# Design review: a nanobody against the major tail protein

Target, the major tail protein: MAGDIANPRLWVGADLWTAPVGTMLPTDLATEMTTVAAWKAVGLLSEDGASEGRDEDTSDFYAWGGKLIRVRRSKHKRTITVTCLEDNLVVFGLVNPGSSVTTTSGVNTRKIRIPKSERVAFCLELEDGDITRRRFIRQGEVTAVGEVALSDSALQAFELTITIYPDADDVLYEDIDNDPQGNVPEVPAG

Starting nanobody: QVQLVESGGGLVQAGGSLRLSCAASGFDLDDYSTYWYRQAPGKEREWVAAILLFYSEEEYADSVKGRFTISRDNAKNTVYLQMNSLKPEDTAVYYCYVVIGEEYWGQGTQVTVSA

The two are predicted to dock like this:
Amino acid sequence: MAGDIANPRLWVGADLWTAPVGTMLPTDLATEMTTVAAWKAVGLLSEDGASEGRDEDTSDFYAWGGKLIRVRRSKHKRTITVTCLEDNLVVFGLVNPGSSVTTTSGVNTRKIRIPKSERVAFCLELEDGDITRRRFIRQGEVTAVGEVALSDSALQAFELTITIYPDADDVLYEDIDNDPQGNVPEVPAG
Amino acid sequence: QVQLVESGGGLVQAGGSLRLSCAASGFDLDDYSTYWYRQAPGKEREWVAAILLFYSEEEYADSVKGRFTISRDNAKNTVYLQMNSLKPEDTAVYYCYVVIGEEYWGQGTQVTVSA
């Protein structure tokens, strides 16, 4: 057996955080996200987990006789889909950018407008025992929201599709983790 | 053509106040989240404040919360940063910023706070 049974990951814990673009991420995994006030949690997430999507255009090139000799890829799009279970103000803002809320004598009035384009930072924080991963998305945008069921048989939930925009170095996101299976030789301190 | 033009910077003594303005053209501020950033000499650019598209969602970096206020005048298509109780560590070039498919930065306005 060439593999190591201790290495597969089951992400038993997850939190999604959002913040204005440019908010710094704590890279010390022992430092809680709440130490930076601008990072706001979306609250409870569905146990269905997060799904990473890839979408590209491809062009296939064949030699005489039908042998495939090259595939050209273009228009890379990377997404993360996650389902939020709370209808708190953070989730409201992600689903309905450009909408408004007023509260009078404990009664909320929400005016839902056609969603506007808004980029924010995200951090998907994942846990498997002592292993923690923070997936930092410098610029993400909720570009789709799944159908919202309003019923007595299923929880109301907001399935968000977050489109990830690359930075100037074509970096889509940064994963910061303490998983030893990914270790490379360390750069000397100082 | 999207343009952001900052103004209102200057020299001020610690404890003083300044109000920065960012006049926008080529787009409606009401349609996009707007940010203030700053960059001190020898440091990376850092976020200061934002008006997000959420109603009444003004966010501030911890270092300026309680001292700075971001606001917007939609009739003038201008965003403001009121800076009170200024400290020498607030010395920086201040930029306004928006993302409209691409990132757009203003030219910056210098704020210098003397001890």

The site consists mostly of target loops, around P20 to T23, V36 to K40, P97 and G98, K116 to R119, and R138 and Q139, with G93 contributed by a helix. The starting binder meets it with all three CDR loops and with framework residues Y37 and W47. Nothing here was measured: all structures and binding outcomes are a model's predictions.

## Step 1: V99Y/G101Q

Consider V99Y/G101Q in the binder's CDR3, where V99 rests against target R119 and the G101 backbone hydrogen bonds to it. Relative to the starting design, predicted affinity is lowered. The variant cannot be placed reliably on the target. Two larger side chains may crowd the loop, but their effects cannot be separated. Neither is kept.

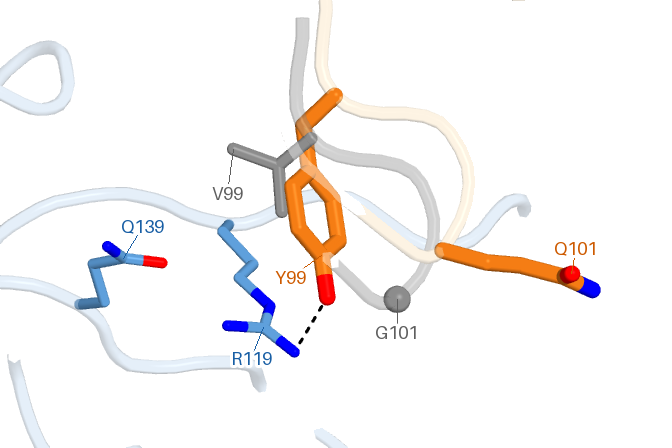
V99Y/G101Q near target R119 and Q139, with old side chains gray, new ones orange and target residues blue. Each close-up shows one of several predicted models, with close polar atoms joined by dashes; the text counts only contacts that most of the models share.

## Step 2: Y32R/V99E

Binder Y32, in CDR1, only grazes target S117, while binder V99 lies against target R119. The Y32R/V99E replacement greatly enhances predicted affinity over the start, giving a new best design so far.

R32 hydrogen bonds to target S117, and E99 adds a salt bridge to the contact with target R119. Elsewhere, binder D62 gains a hydrogen bond to the target's A37 backbone, binder Y35 loses one to the R119 backbone, and binder D31 loses its packing against target K116. Giving R119 an opposite charge plausibly explains the gain, though neither replacement is tested alone.

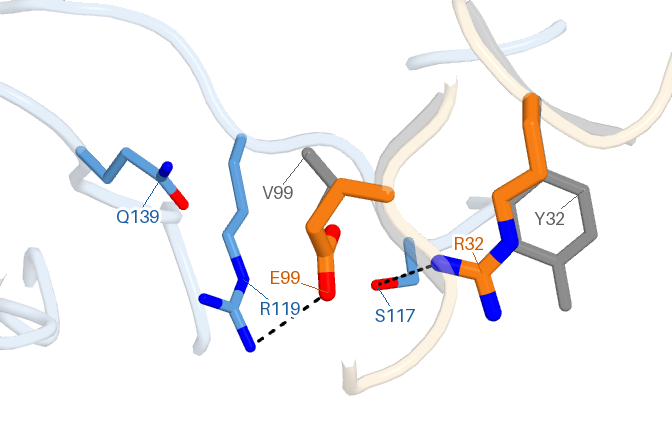
Y32R/V99E with target S117, R119 and Q139.

## Step 3: E99Y

Binder E99 touches target R119 and pairs with its charge. It would seem that E99Y leaves predicted affinity far lower than in the best design so far, so glutamate stays.

Tyrosine still lies against R119, but offers a hydrogen bond in place of the salt bridge. Hydrogen bonds to target V21, G98 and K116 also disappear, despite some added packing. The charge pair probably helps hold the wider interface in register.

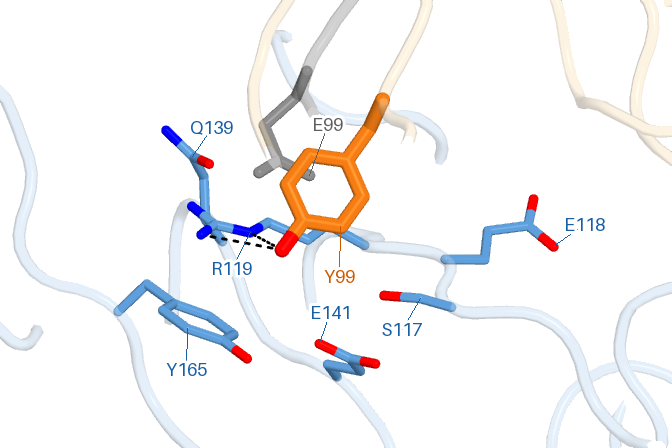
E99Y with target S117, E118, R119 and Q139.

## Step 4: Y55L

Binder Y55, in CDR2, leans on target L89. As a result of Y55L, modelled affinity is neither appreciably gained nor lost, and Y55 is retained. Leucine reaches both L89 and F92 of the target, suggesting that either side chain can serve at this hydrophobic patch.

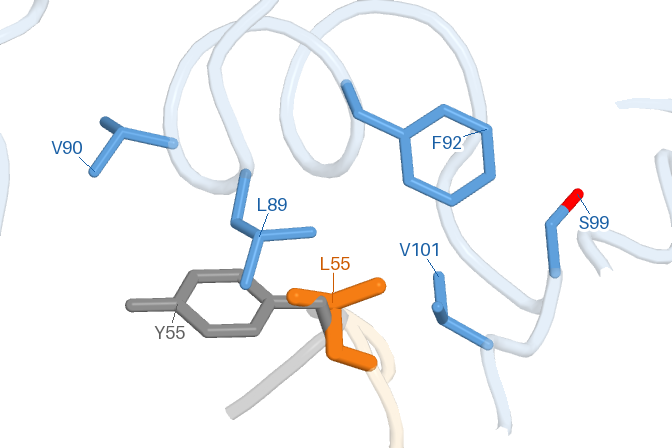
Y55L with target L89, V90 and F92.

## Step 5: E99W/G101W

Binder E99 forms the salt bridge to target R119, which binder G101 now only brushes. With E99W/G101W, the prediction is a far poorer binder than the best design so far, and the pair is dropped.

W99 touches R119 without balancing its charge, and W101 finds no lasting partner. Hydrogen bonds to target K116 and Q139 are lost too. The missing charge, the added bulk or both could be responsible.

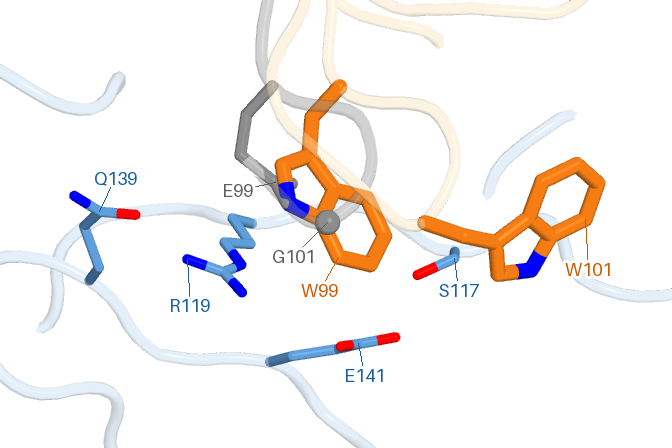
E99W/G101W with target S117, R119, Q139 and E141.

## Step 6: L53M/E99S

Binder L53, in CDR2, nestles among target P97, K116 and E118, and its backbone hydrogen bonds to target G98 and E118. Binder E99 pairs with target R119. In summary, L53M/E99S is a large predicted setback and is discarded.

No dependable binding arrangement emerges. Serine cannot form the salt bridge, which would fit step 3, but methionine's share of the loss is unknown.

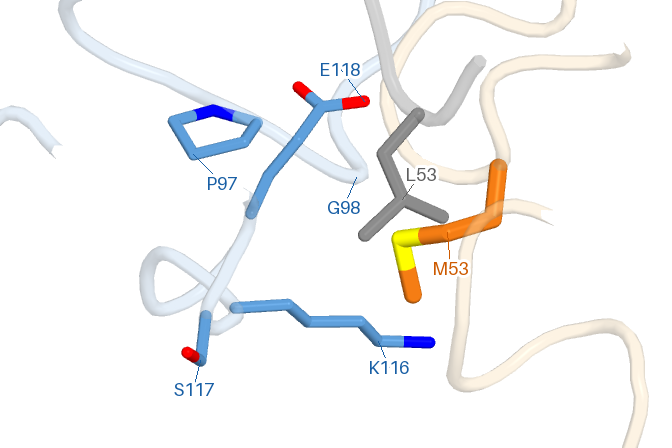
L53M laid onto the earlier design's pose, with target P97, G98, K116 and E118.

## Step 7: L52F

Consider L52F, at a binder CDR2 position that touches target P20. Relative to the best design so far, predicted affinity is sharply lowered, and leucine stays. The model cannot settle on a complex, perhaps because the rigid aromatic ring does not fit the space beside the proline.

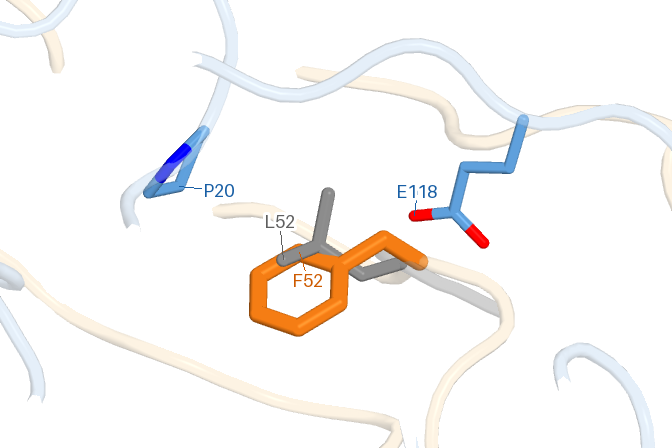
L52F with target P20 and E118.

## Step 8: L52W/E103T

Binder L52 meets target P20, while E103 in CDR3 makes a salt bridge with target R138 and a hydrogen bond to target Q139. The L52W/E103T replacement greatly reduces predicted affinity and is not kept.

The binder's placement becomes uncertain. Crowding at position 52 would agree with step 7, and removing the acid at 103 may add to the cost.

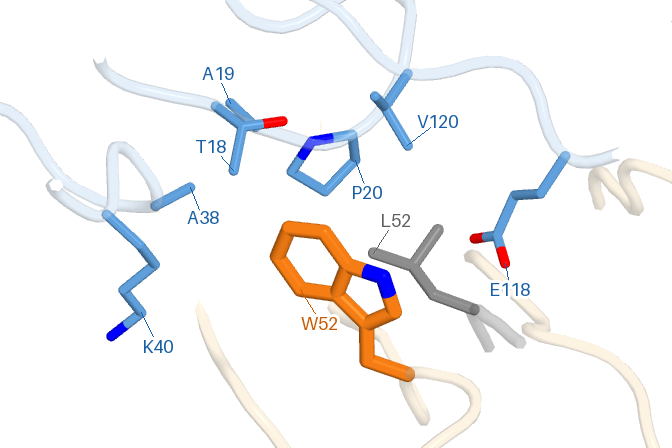
L52W with target P20, A38, K40 and E118.

## Step 9: F54W/E99Q

Binder F54, in CDR2, contacts target T18, G93 and L94, and binder E99 pairs with target R119. It would seem that F54W/E99Q leaves computed affinity far lower, so the best design so far stands.

There is no trustworthy complex to inspect. Glutamine keeps roughly the shape of glutamate without its charge, while tryptophan adds bulk, and either could explain the loss.

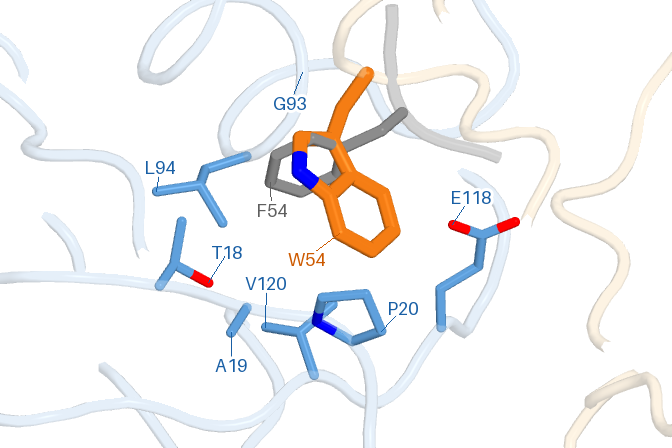
F54W with target T18, G93, L94 and E118.

## Step 10: Y35M/F54V

Binder Y35, in CDR1, covers target P20 and V21 and hydrogen bonds to the V21 backbone. Binder F54 touches target T18, G93 and L94. As a result of Y35M/F54V, much predicted affinity is lost, and the pair is set aside.

M35 keeps only the P20 contact. V54 gives up target T18 but reaches E118 and V120, with its backbone hydrogen bonding to E118. Losing the hold on V21 is a plausible cause, though valine may contribute.

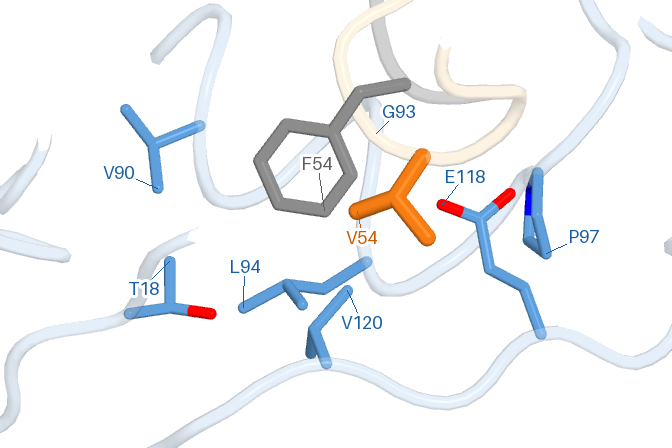
F54V with target G93, L94, E118 and V120.

## Step 11: L53Y/E59A

Binder L53 sits against target P97, K116 and E118, and binder E59, also in CDR2, touches target P20 and forms a salt bridge with target K40. L53Y/E59A is expected to give a much poorer binder than the best design so far, and is not adopted.

The model finds no convincing way to dock it. Tyrosine may disturb the backbone hydrogen bonds at position 53, and alanine cannot pair with the lysine.

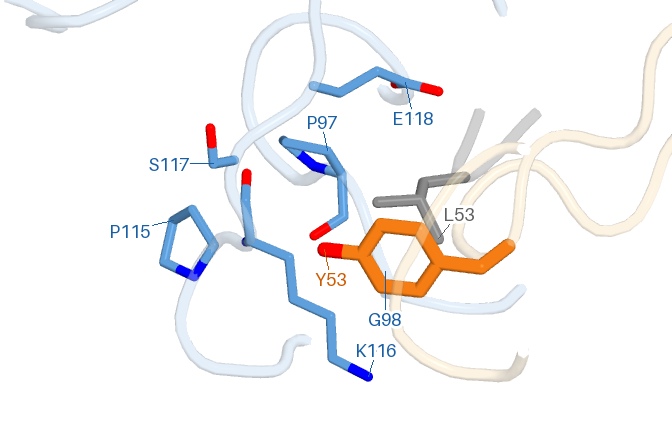
L53Y laid onto the earlier design's pose, with target P97, G98, K116 and E118.

## Step 12: L52R

Binder L52 makes a nonpolar contact with target P20. In summary, L52R is a large predicted setback, and leucine is retained.

Arginine keeps that contact and adds a salt bridge to target E118, with other gains at target G22, F92 and G98. However, binder Y35 loses both its packing and its hydrogen bond to target V21, and binder W47 leaves target T23. The long side chain appears to disturb contacts worth more than those it brings.

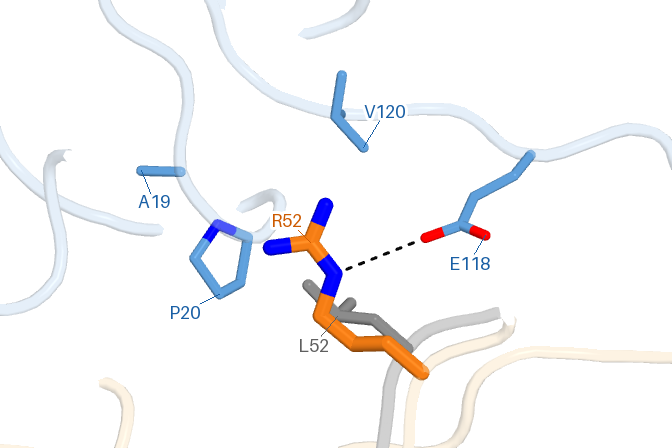
L52R with target A19, P20, E118 and V120.

## Step 13: Y35F

Consider Y35F, which keeps the binder ring that lies on target P20 and V21 but removes the hydroxyl. Relative to the best design so far, predicted affinity is greatly lowered, so tyrosine stays. The complex is no longer well defined, suggesting that the hydrogen bond to the V21 backbone is an important anchor.

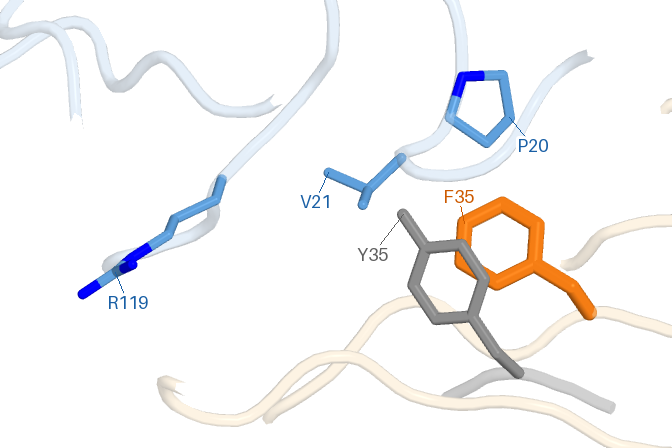
Y35F with target P20, V21 and R119.

## Step 14: F54A

The ring of binder F54 rests on target T18, G93 and L94. The F54A replacement enhances predicted affinity and joins Y32R/V99E in the best design so far.

Alanine touches only G93, so the contacts do not explain the gain. A small side chain may let CDR2 settle with less strain.

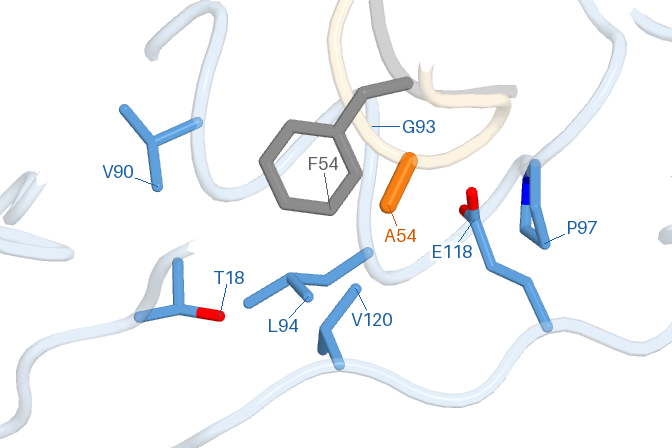
F54A with target T18, G93, L94 and P97.

## Step 15: L52I/Y55L

Binder L52 contacts target P20, while binder Y55 now has no consistent partner. It would seem that L52I/Y55L leaves predicted affinity far lower, and neither replacement is kept.

I52 still touches P20, and L55 stays unengaged. Hydrogen bonds form to target S117 and T23, but those to target K116 and A37 break, and binder A50 leaves P20. Isoleucine's branching near the backbone may shift the loop. Y55L was neutral in step 4, but that was before F54A, so it cannot be ruled out.

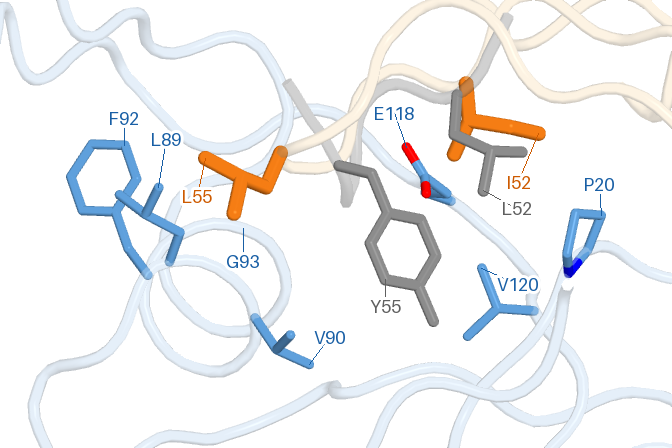
L52I/Y55L with target P20, L89, F92 and E118.

## The final design and what the target wants

The best design overall carries Y32R/F54A/V99E and is predicted to bind far better than the start, with a confidently modelled interface.

Final sequence: QVQLVESGGGLVQAGGSLRLSCAASGFDLDDRSTYWYRQAPGKEREWVAAILLAYSEEEYADSVKGRFTISRDNAKNTVYLQMNSLKPEDTAVYYCYVEIGEEYWGQGTQVTVSA

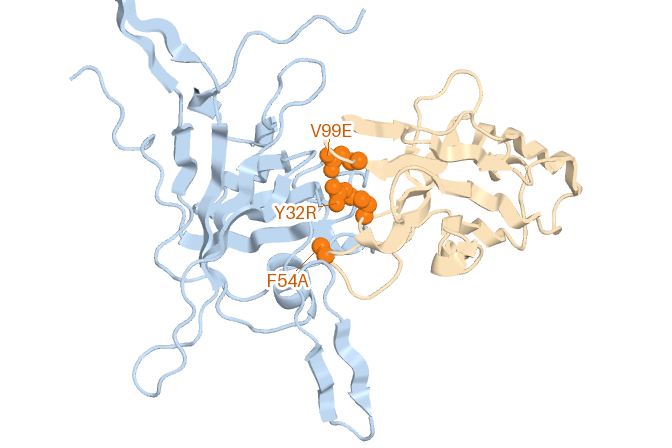
The whole final complex, with the target pale blue, the binder pale orange and the side chains that differ from the start as orange spheres.

The predictions favor acidic binder residues facing the target's basic ones. The clearest case is E99 against R119, joined in the model by D31 against K116, E59 against K40 and E103 against R138. Binder R32 is carried along, but its own contribution is unresolved.

Around target P20 and V21, the predictions favor tyrosine at binder position 35, with its hydroxyl intact, and leucine at 52, flanked by framework Y37 and W47. Binder L53 ties CDR2 to target G98 and E118, although it is never varied alone. Alanine is preferred to phenylalanine at 54, and 55 appears less demanding.

They argue against uncharged residues at binder position 99, aromatic or long charged side chains at 52, and any new contact that comes at the cost of the hydrogen bond from binder Y35 to target V21.